Substitutions in an antibody Fv directed at a dinitrogenase iron-molybdenum cofactor biosynthesis domain

The antibody covered a surface of the target made of strands and a connecting loop, bordered by the N-terminus and a helix near the C-terminus. This patch mixed isoleucine and valine side chains with asparagines, charged residues and exposed backbone. The target was a dinitrogenase iron-molybdenum cofactor biosynthesis domain-containing protein from unclassified Bacteroidota, and the sequence used may represent a single domain of it.

Target sequence: MIKIAIPCSCNNTIEEYFEKGQQYLLITIINNIIVNKELIKITGGCAFKTNVLEILNNHKIKLLLVNSISEKINCLLNYYGIAIIKNCKGDINNLIDLYLSGDLELLNKKELEQQIN

Starting Fv: VH: QVQLLESGGKLVKPGGSLRLSCAASGFTVDDDDMIWIRQAPGKGLEWISYIIAEDDEAIYADSLMGRFTISRDNAKNSLYLQMNSLRTEDTAVYYCARIDVPYNPGLGLDPVKLHWGQGTLVTVSS VL: DIVMTQSPLSLPVTPGEPASISCRSSQSLIVRRGNSRLEWYLQKPGQSPQLLIYLASNRESGVPDRFSGSGSGTDFTLKISRVEAEDAGVYYCMQRRQVPFTFGGGTKVEIK

Modelled complex:
Amino acid sequence: MIKIAIPCSCNNTIEEYFEKGQQYLLITIINNIIVNKELIKITGGCAFKTNVLEILNNHKIKLLLVNSISEKINCLLNYYGIAIIKNCKGDINNLIDLYLSGDLELLNKKELEQQIN
Amino acid sequence: QVQLLESGGKLVKPGGSLRLSCAASGFTVDDDDMIWIRQAPGKGLEWISYIIAEDDEAIYADSLMGRFTISRDNAKNSLYLQMNSLRTEDTAVYYCARIDVPYNPGLGLDPVKLHWGQGTLVTVSS
Amino acid sequence: DIVMTQSPLSLPVTPGEPASISCRSSQSLIVRRGNSRLEWYLQKPGQSPQLLIYLASNRESGVPDRFSGSGSGTDFTLKISRVEAEDAGVYYCMQRRQVPFTFGGGTKVEIK
Repeated sequence: MIKIAIPCSCNNTIEEYFEKGQQYLLITIINNIIVNKELIKITGGCAFKTNVLEILNNHKIKLLLVNSISEKINCLLNYYGIAIIKNCKGDINNLIDLYLSGDLELLNKKELEQQIN
Repeated sequence: QVQLLESGGKLVKPGGSLRLSCAASGFTVDDDDMIWIRQAPGKGLEWISYIIAEDDEAIYADSLMGRFTISRDNAKNSLYLQMNSLRTEDTAVYYCARIDVPYNPGLGLDPVKLHWGQGTLVTVSS
Repeated sequence: DIVMTQSPLSLPVTPGEPASISCRSSQSLIVRRGNSRLEWYLQKPGQSPQLLIYLASNRESGVPDRFSGSGSGTDFTLKISRVEAEDAGVYYCMQRRQVPFTFGGGTKVEIK
């Protein structure tokens, strides 16, 4: 069983900056089957909210899909055992499809290599 | 040797309650995820609930409107479906099913199959 | 929710002739290794559904080789190369890629 979080915008696309995310789609996957989806809205203050980390931890999230994330917050989430796949862009349903097919990390690796060159 | 035997289906008046049982043999109910599926007479099949083996978390079809509860009793090796506020639309054969994850070297754990019980008929009528 | 559309609704077949049943999903059923999480079932009167095909194209143990599944993503086909009397019943496709798990409306195969 794996529980995944995706910061989402109102257009069903991934939030460009993780720190600006105000809602999260939480997905439970068992044996490559989506067995639950839950939308969580986070309200409150102007800074990165420590309640986001608490919410992710309480829902036992082990994987976070993001477009962009600061290195400081990335390290914080990794310290709490949350793995992160970066450079996820566009429609959330397509990202989930790529994850389930095993292609998501491959695409992000190729994109990063092109940026370096 | 894996068997699932549903019981408890009977005639019930609208608004009534009923608990269905699913007795398992050949495996332990806390090892595998379990589901309920129903079929109204002469109609298609409808998934209604899922229970996760790891943490007993339950997921329900929205059409149930919170009226049903899936649970299990590991000591009796049984799955249950508690049905409340029954309506005539709930008339169906109710199947329990085991989510089986057979080892397959060419496919790994991807095959993930259903093993179905025999079904038990629930009739909701005045 | 993933809508499963199955056709035809009824399929009268002469014994020994081929049969073909179509199933279309409203969303991709692709999972790892290029598989699609689609199953085909046969339900005979008074029985629970019997698994025929899993992952779109893999025949379940004990199912005759006259049954074959094909397709990927959103479009799937079950074929029976030579229909026999025992093949009569209602055929269902089912997706299990995501909850709620959903079924096609069924195809009643009748032997003429």

All structures were modeled, and every statement about binding is a prediction drawn from those models, not a measurement. Numbering runs sequentially along each chain. Antibody residues are marked VH or VL, and the others belong to the target.

In the starting model, VL CDR-L3 paired with the backbone of target I34, while CDR-L1 and VH CDR-H3 lay around target N31 to I33. VH CDR-H2 met target M1, K3, I30, V35 and N36. Each mutant carried one substitution and was compared with the current lead, initially the starting Fv.

The substitution V to A at position 99 of VL, in CDR-L3, was predicted to bind far worse. The valine had formed a backbone-to-backbone hydrogen bond with target I34 and rested against target V35, whereas the alanine mutant could not be placed on the target with confidence. Alanine can make the same backbone bond, so the loss probably reflected the branched side chain, which both supplies nonpolar contact and favors an extended backbone. Valine was retained.

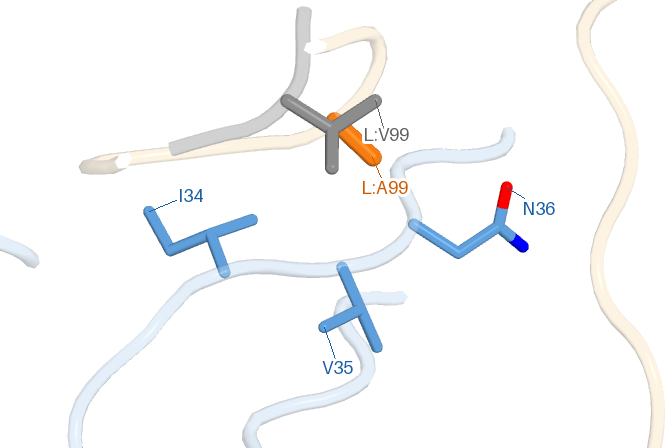
V to A at VL position 99 is shown with target I34, V35 and N36, with the old side chain in gray, the new one in orange and target residues in blue. Each close-up shows one of several predicted models, with close polar atoms joined by dashes; the text goes by what most predictions agree on, which may be fewer bonds.

With R to L at position 96 of VL, also in CDR-L3, the mutant came out ahead in the prediction and became the current lead. Both side chains only grazed target I33, and the contacts changed elsewhere. VH I52 and VH I59 gained contact with target V35, and VL R32 formed a hydrogen bond to target Y99, while VH V112 lost target N31 and VL R37 lost target I33. Removing a charge beside a nonpolar residue may have let the loops settle more favorably, although direct contacts did not account for the gain.

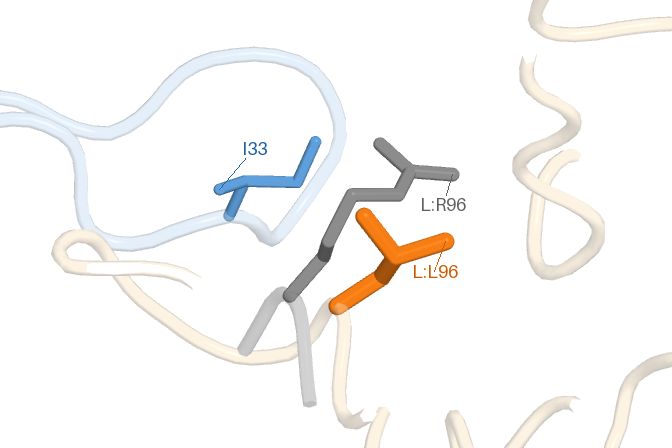
R to L at VL position 96 is shown with target I33.

In CDR-H2, I to F at position 52 of VH put the mutant far behind in the prediction. The isoleucine had nestled among target M1, I30 and V35, and with phenylalanine no reliable binding arrangement emerged. Both residues are hydrophobic, which suggested that the rigid, larger ring did not fit this site.

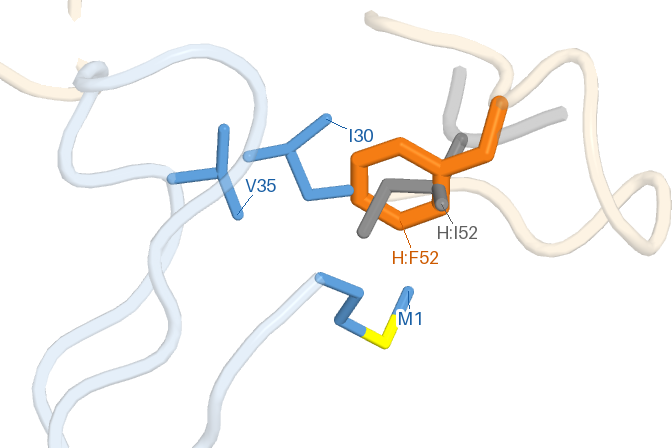
I to F at VH position 52 is shown with target M1, I30 and V35.

The substitution I to G at position 52 of VH was likewise predicted to bind far worse, and the model again failed to settle on a complex. Glycine left no side chain to meet target M1, I30 and V35, and it may also have loosened the loop. Together, the ring and the glycine pointed to a site suited to a medium-sized aliphatic residue, and isoleucine stayed.

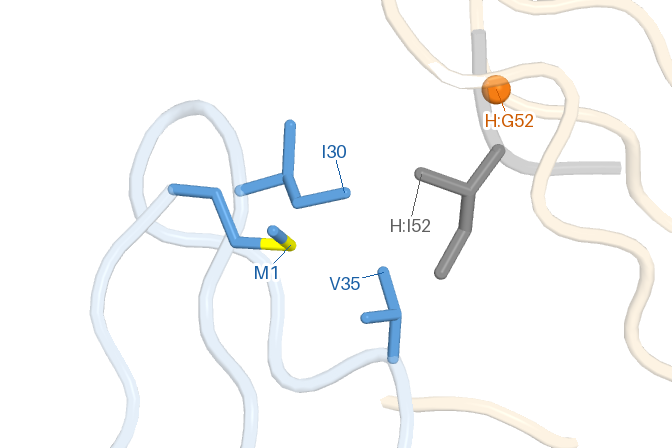
I to G at VH position 52 is shown with target M1, I30 and V35.

A mutant carrying N to Y at position 35 of VL, in CDR-L1, was predicted to bind better and took over as the current lead. Neither residue touched the target consistently. Nearby, the backbone of VL R32 gained a hydrogen bond to target N32, while that arginine gave up its hydrogen bond and packing with target Y99. VL R37 also lost a hydrogen bond to the backbone of target N32. The tyrosine may have acted indirectly on the shape of CDR-L1, but this exchange of contacts did not clearly explain the improvement.

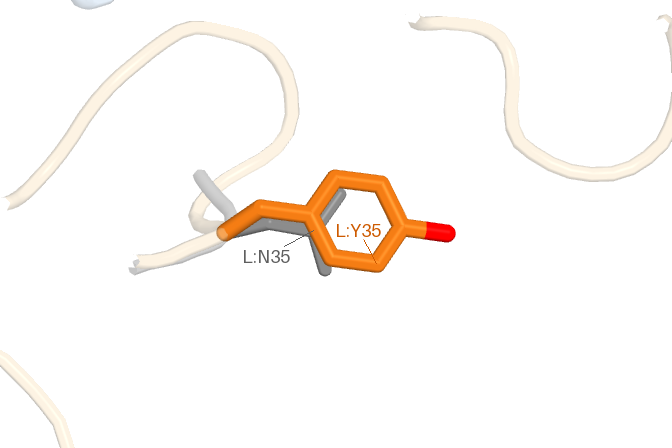
N to Y at VL position 35 is shown, with no target residue near enough to be drawn.

Changing Q to F at position 98 of VL, in CDR-L3, gave a mutant that came out behind in the prediction. Phenylalanine lay against target I34, as glutamine had, so the added hydrophobic bulk found no new partner. The hydrogen bond from the VL R32 backbone to target N32 also disappeared. The ring may have crowded a segment that runs close along the target strand, and it was not kept.

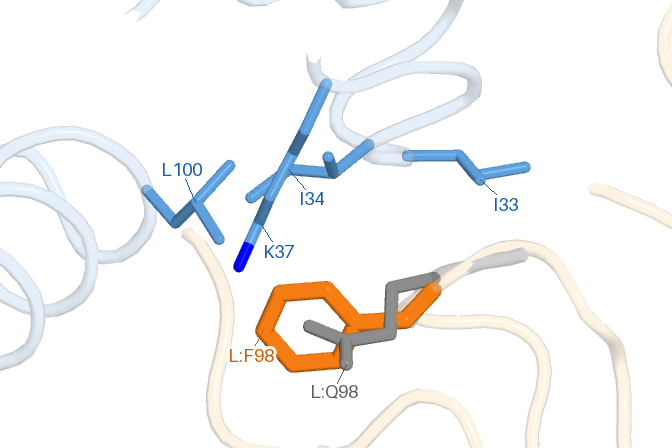
Q to F at VL position 98 is shown with target I33, I34, K37 and L100.

For Q to G at position 98 of VL, predicted binding was about the same, and the current lead stood. Glycine merely brushed target I33 and I34, and contacts were lost between VH I52 and target V35 and between VL V31 and target N32. The glutamine side chain therefore seemed to contribute little, consistent with bulk being the difficulty for phenylalanine.

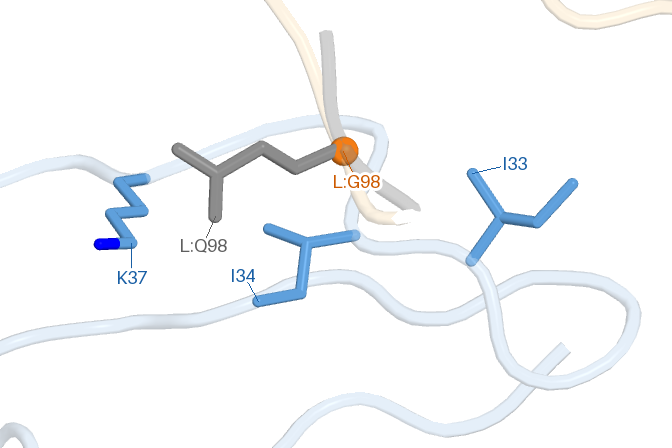
Q to G at VL position 98 is shown with target I33, I34 and K37.

The substitution R to Y at position 37 of VL, in CDR-L1, came out ahead in the prediction and was carried forward as the current lead. In the preceding lead, the arginine had made a hydrogen bond to the backbone of target N31 and was again in contact with target I33. Tyrosine preserved both interactions and added packing against target N32. Its hydroxyl can serve as a hydrogen bond donor while its ring offers a broad, uncharged face, a combination that plausibly suited this loop. The VL R32 backbone bond to target N32 was lost here too, so losing it was not enough to make a mutant worse.

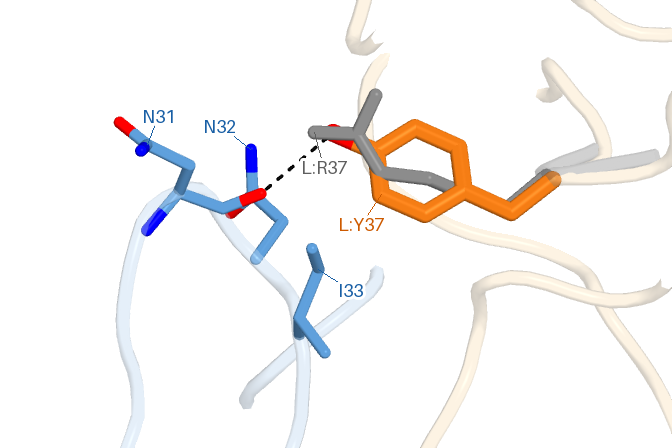
R to Y at VL position 37 is shown with target N31, N32 and I33.

In CDR-H3, L to M at position 109 of VH left the prediction essentially unchanged and was not adopted. Leucine and methionine each made only glancing contact with target N32, as might be expected for similar nonpolar side chains at the rim of an interface.

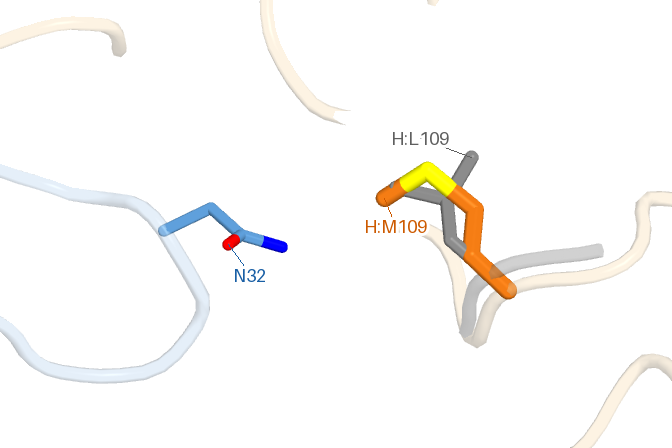
L to M at VH position 109 is shown with target N32.

The mutant with N to Q at position 58 of VL, in CDR-L2, came out level with the current lead in the prediction. Neither amide had a lasting contact with the target, so the extra methylene apparently had nothing to reach. Asparagine remained.

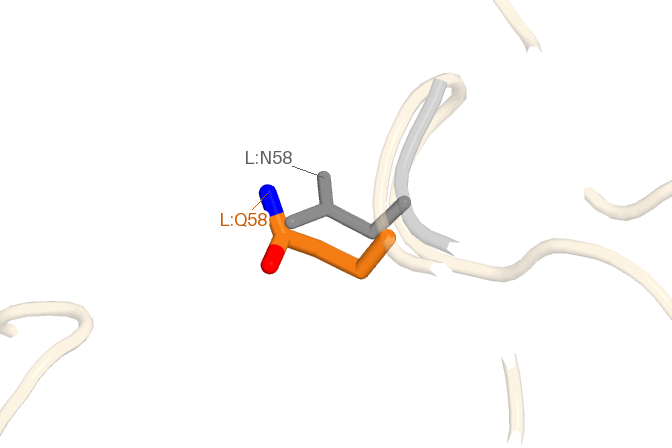
N to Q at VL position 58 is shown, with no target residue close enough to appear.

Replacing I with R at position 59 of VH, in CDR-H2, made little difference to predicted binding. Isoleucine had leaned on target N36. Arginine kept that contact and added hydrogen bonds to N36 and to the backbone of target V35. The cost of removing water from a charged, flexible side chain may have offset these bonds, and the current lead was unchanged.

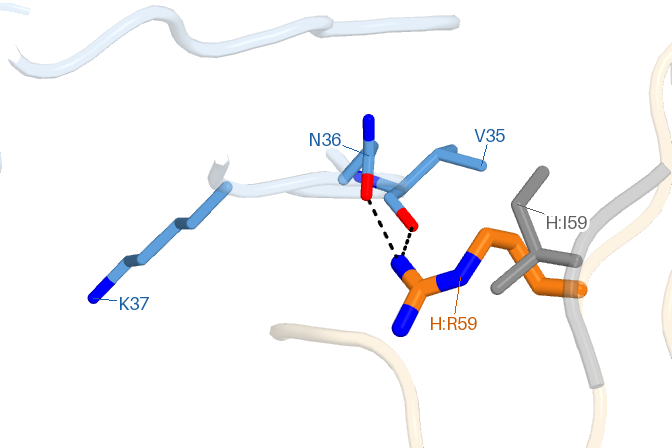
I to R at VH position 59 is shown with target V35, N36 and K37.

With E to F at position 54 of VH, also in CDR-H2, the Fv was predicted to bind far worse. Glutamate had rested against target M1, whereas phenylalanine held no stable contact with the target. The ring may have been too bulky, or the loop may have needed a polar residue here. The substitution was dropped.

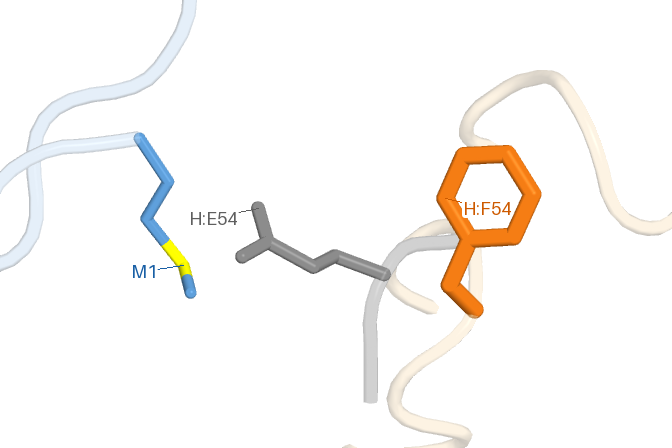
E to F at VH position 54 is shown with target M1.

The substitution E to V at position 57 of VH was predicted to bind about as well as the current lead, which was retained. This CDR-H2 glutamate had formed a salt bridge with target K3, and valine made no persistent contact in its place. The ion pair thus appeared to add little, as is common when charges remain exposed to water.

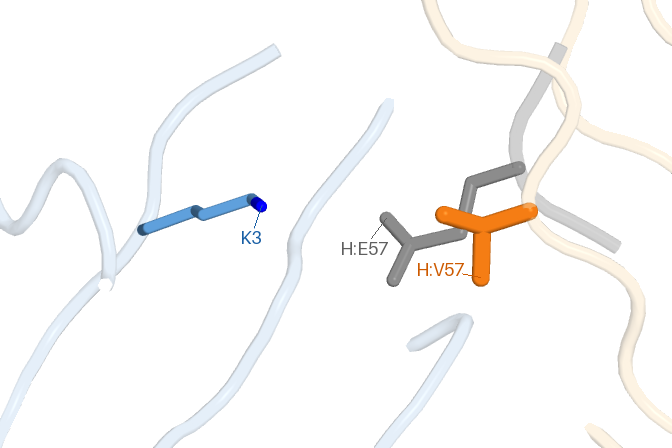
E to V at VH position 57 is shown with target K3.

The mutant with E to V at position 54 of VH fell behind in the prediction, though by less than the phenylalanine mutant. Valine still lay against target M1, so the contacts did not explain the decline. Because both hydrophobic replacements fared worse, the charge or flexibility of glutamate probably mattered, and it was kept.

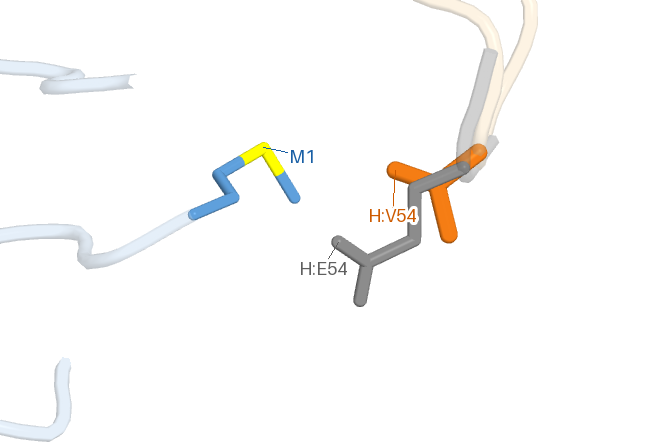
E to V at VH position 54 is shown with target M1.

The best design overall carried three VL substitutions: R to L at position 96, N to Y at position 35 and R to Y at position 37. It was predicted to bind far better than the starting Fv, although confidence in its modeled interface was only moderate.

Final Fv: VH: QVQLLESGGKLVKPGGSLRLSCAASGFTVDDDDMIWIRQAPGKGLEWISYIIAEDDEAIYADSLMGRFTISRDNAKNSLYLQMNSLRTEDTAVYYCARIDVPYNPGLGLDPVKLHWGQGTLVTVSS VL: DIVMTQSPLSLPVTPGEPASISCRSSQSLIVRRGYSYLEWYLQKPGQSPQLLIYLASNRESGVPDRFSGSGSGTDFTLKISRVEAEDAGVYYCMQLRQVPFTFGGGTKVEIK

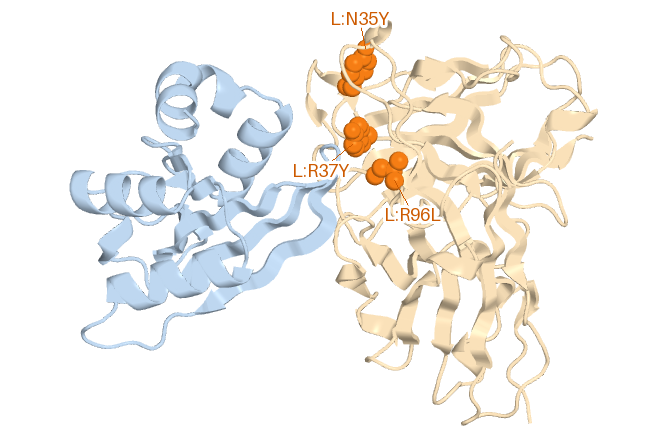
The whole final complex is shown with the target in pale blue, the binder in pale orange and the side chains that differ from the start as orange spheres.

Overall, the predictions favored a binder that paired with the backbone of target I34 through VL R97 and VL V99 and covered the neighboring nonpolar residues with well-fitted aliphatic side chains. The key choices were valine at VL 99 against target V35 and isoleucine at VH 52 against target I30 and V35. The models also preferred glutamate at VH 54 beside target M1, tyrosine at VL 37 along target N31 to I33, and, with little or no direct contact, leucine at VL 96 and tyrosine at VL 35. VH Y50 on target V35, VL F101 on target I33 and the salt bridge from VL R97 to target D97 were present in both the starting and final models but were not tested.

The predictions argued against shrinking VL 99 or VH 52, placing phenylalanine at VH 52 or VL 98, and making VH 54 hydrophobic. They were largely indifferent to the salt bridge with target K3 and to extra hydrogen bonds around target N36.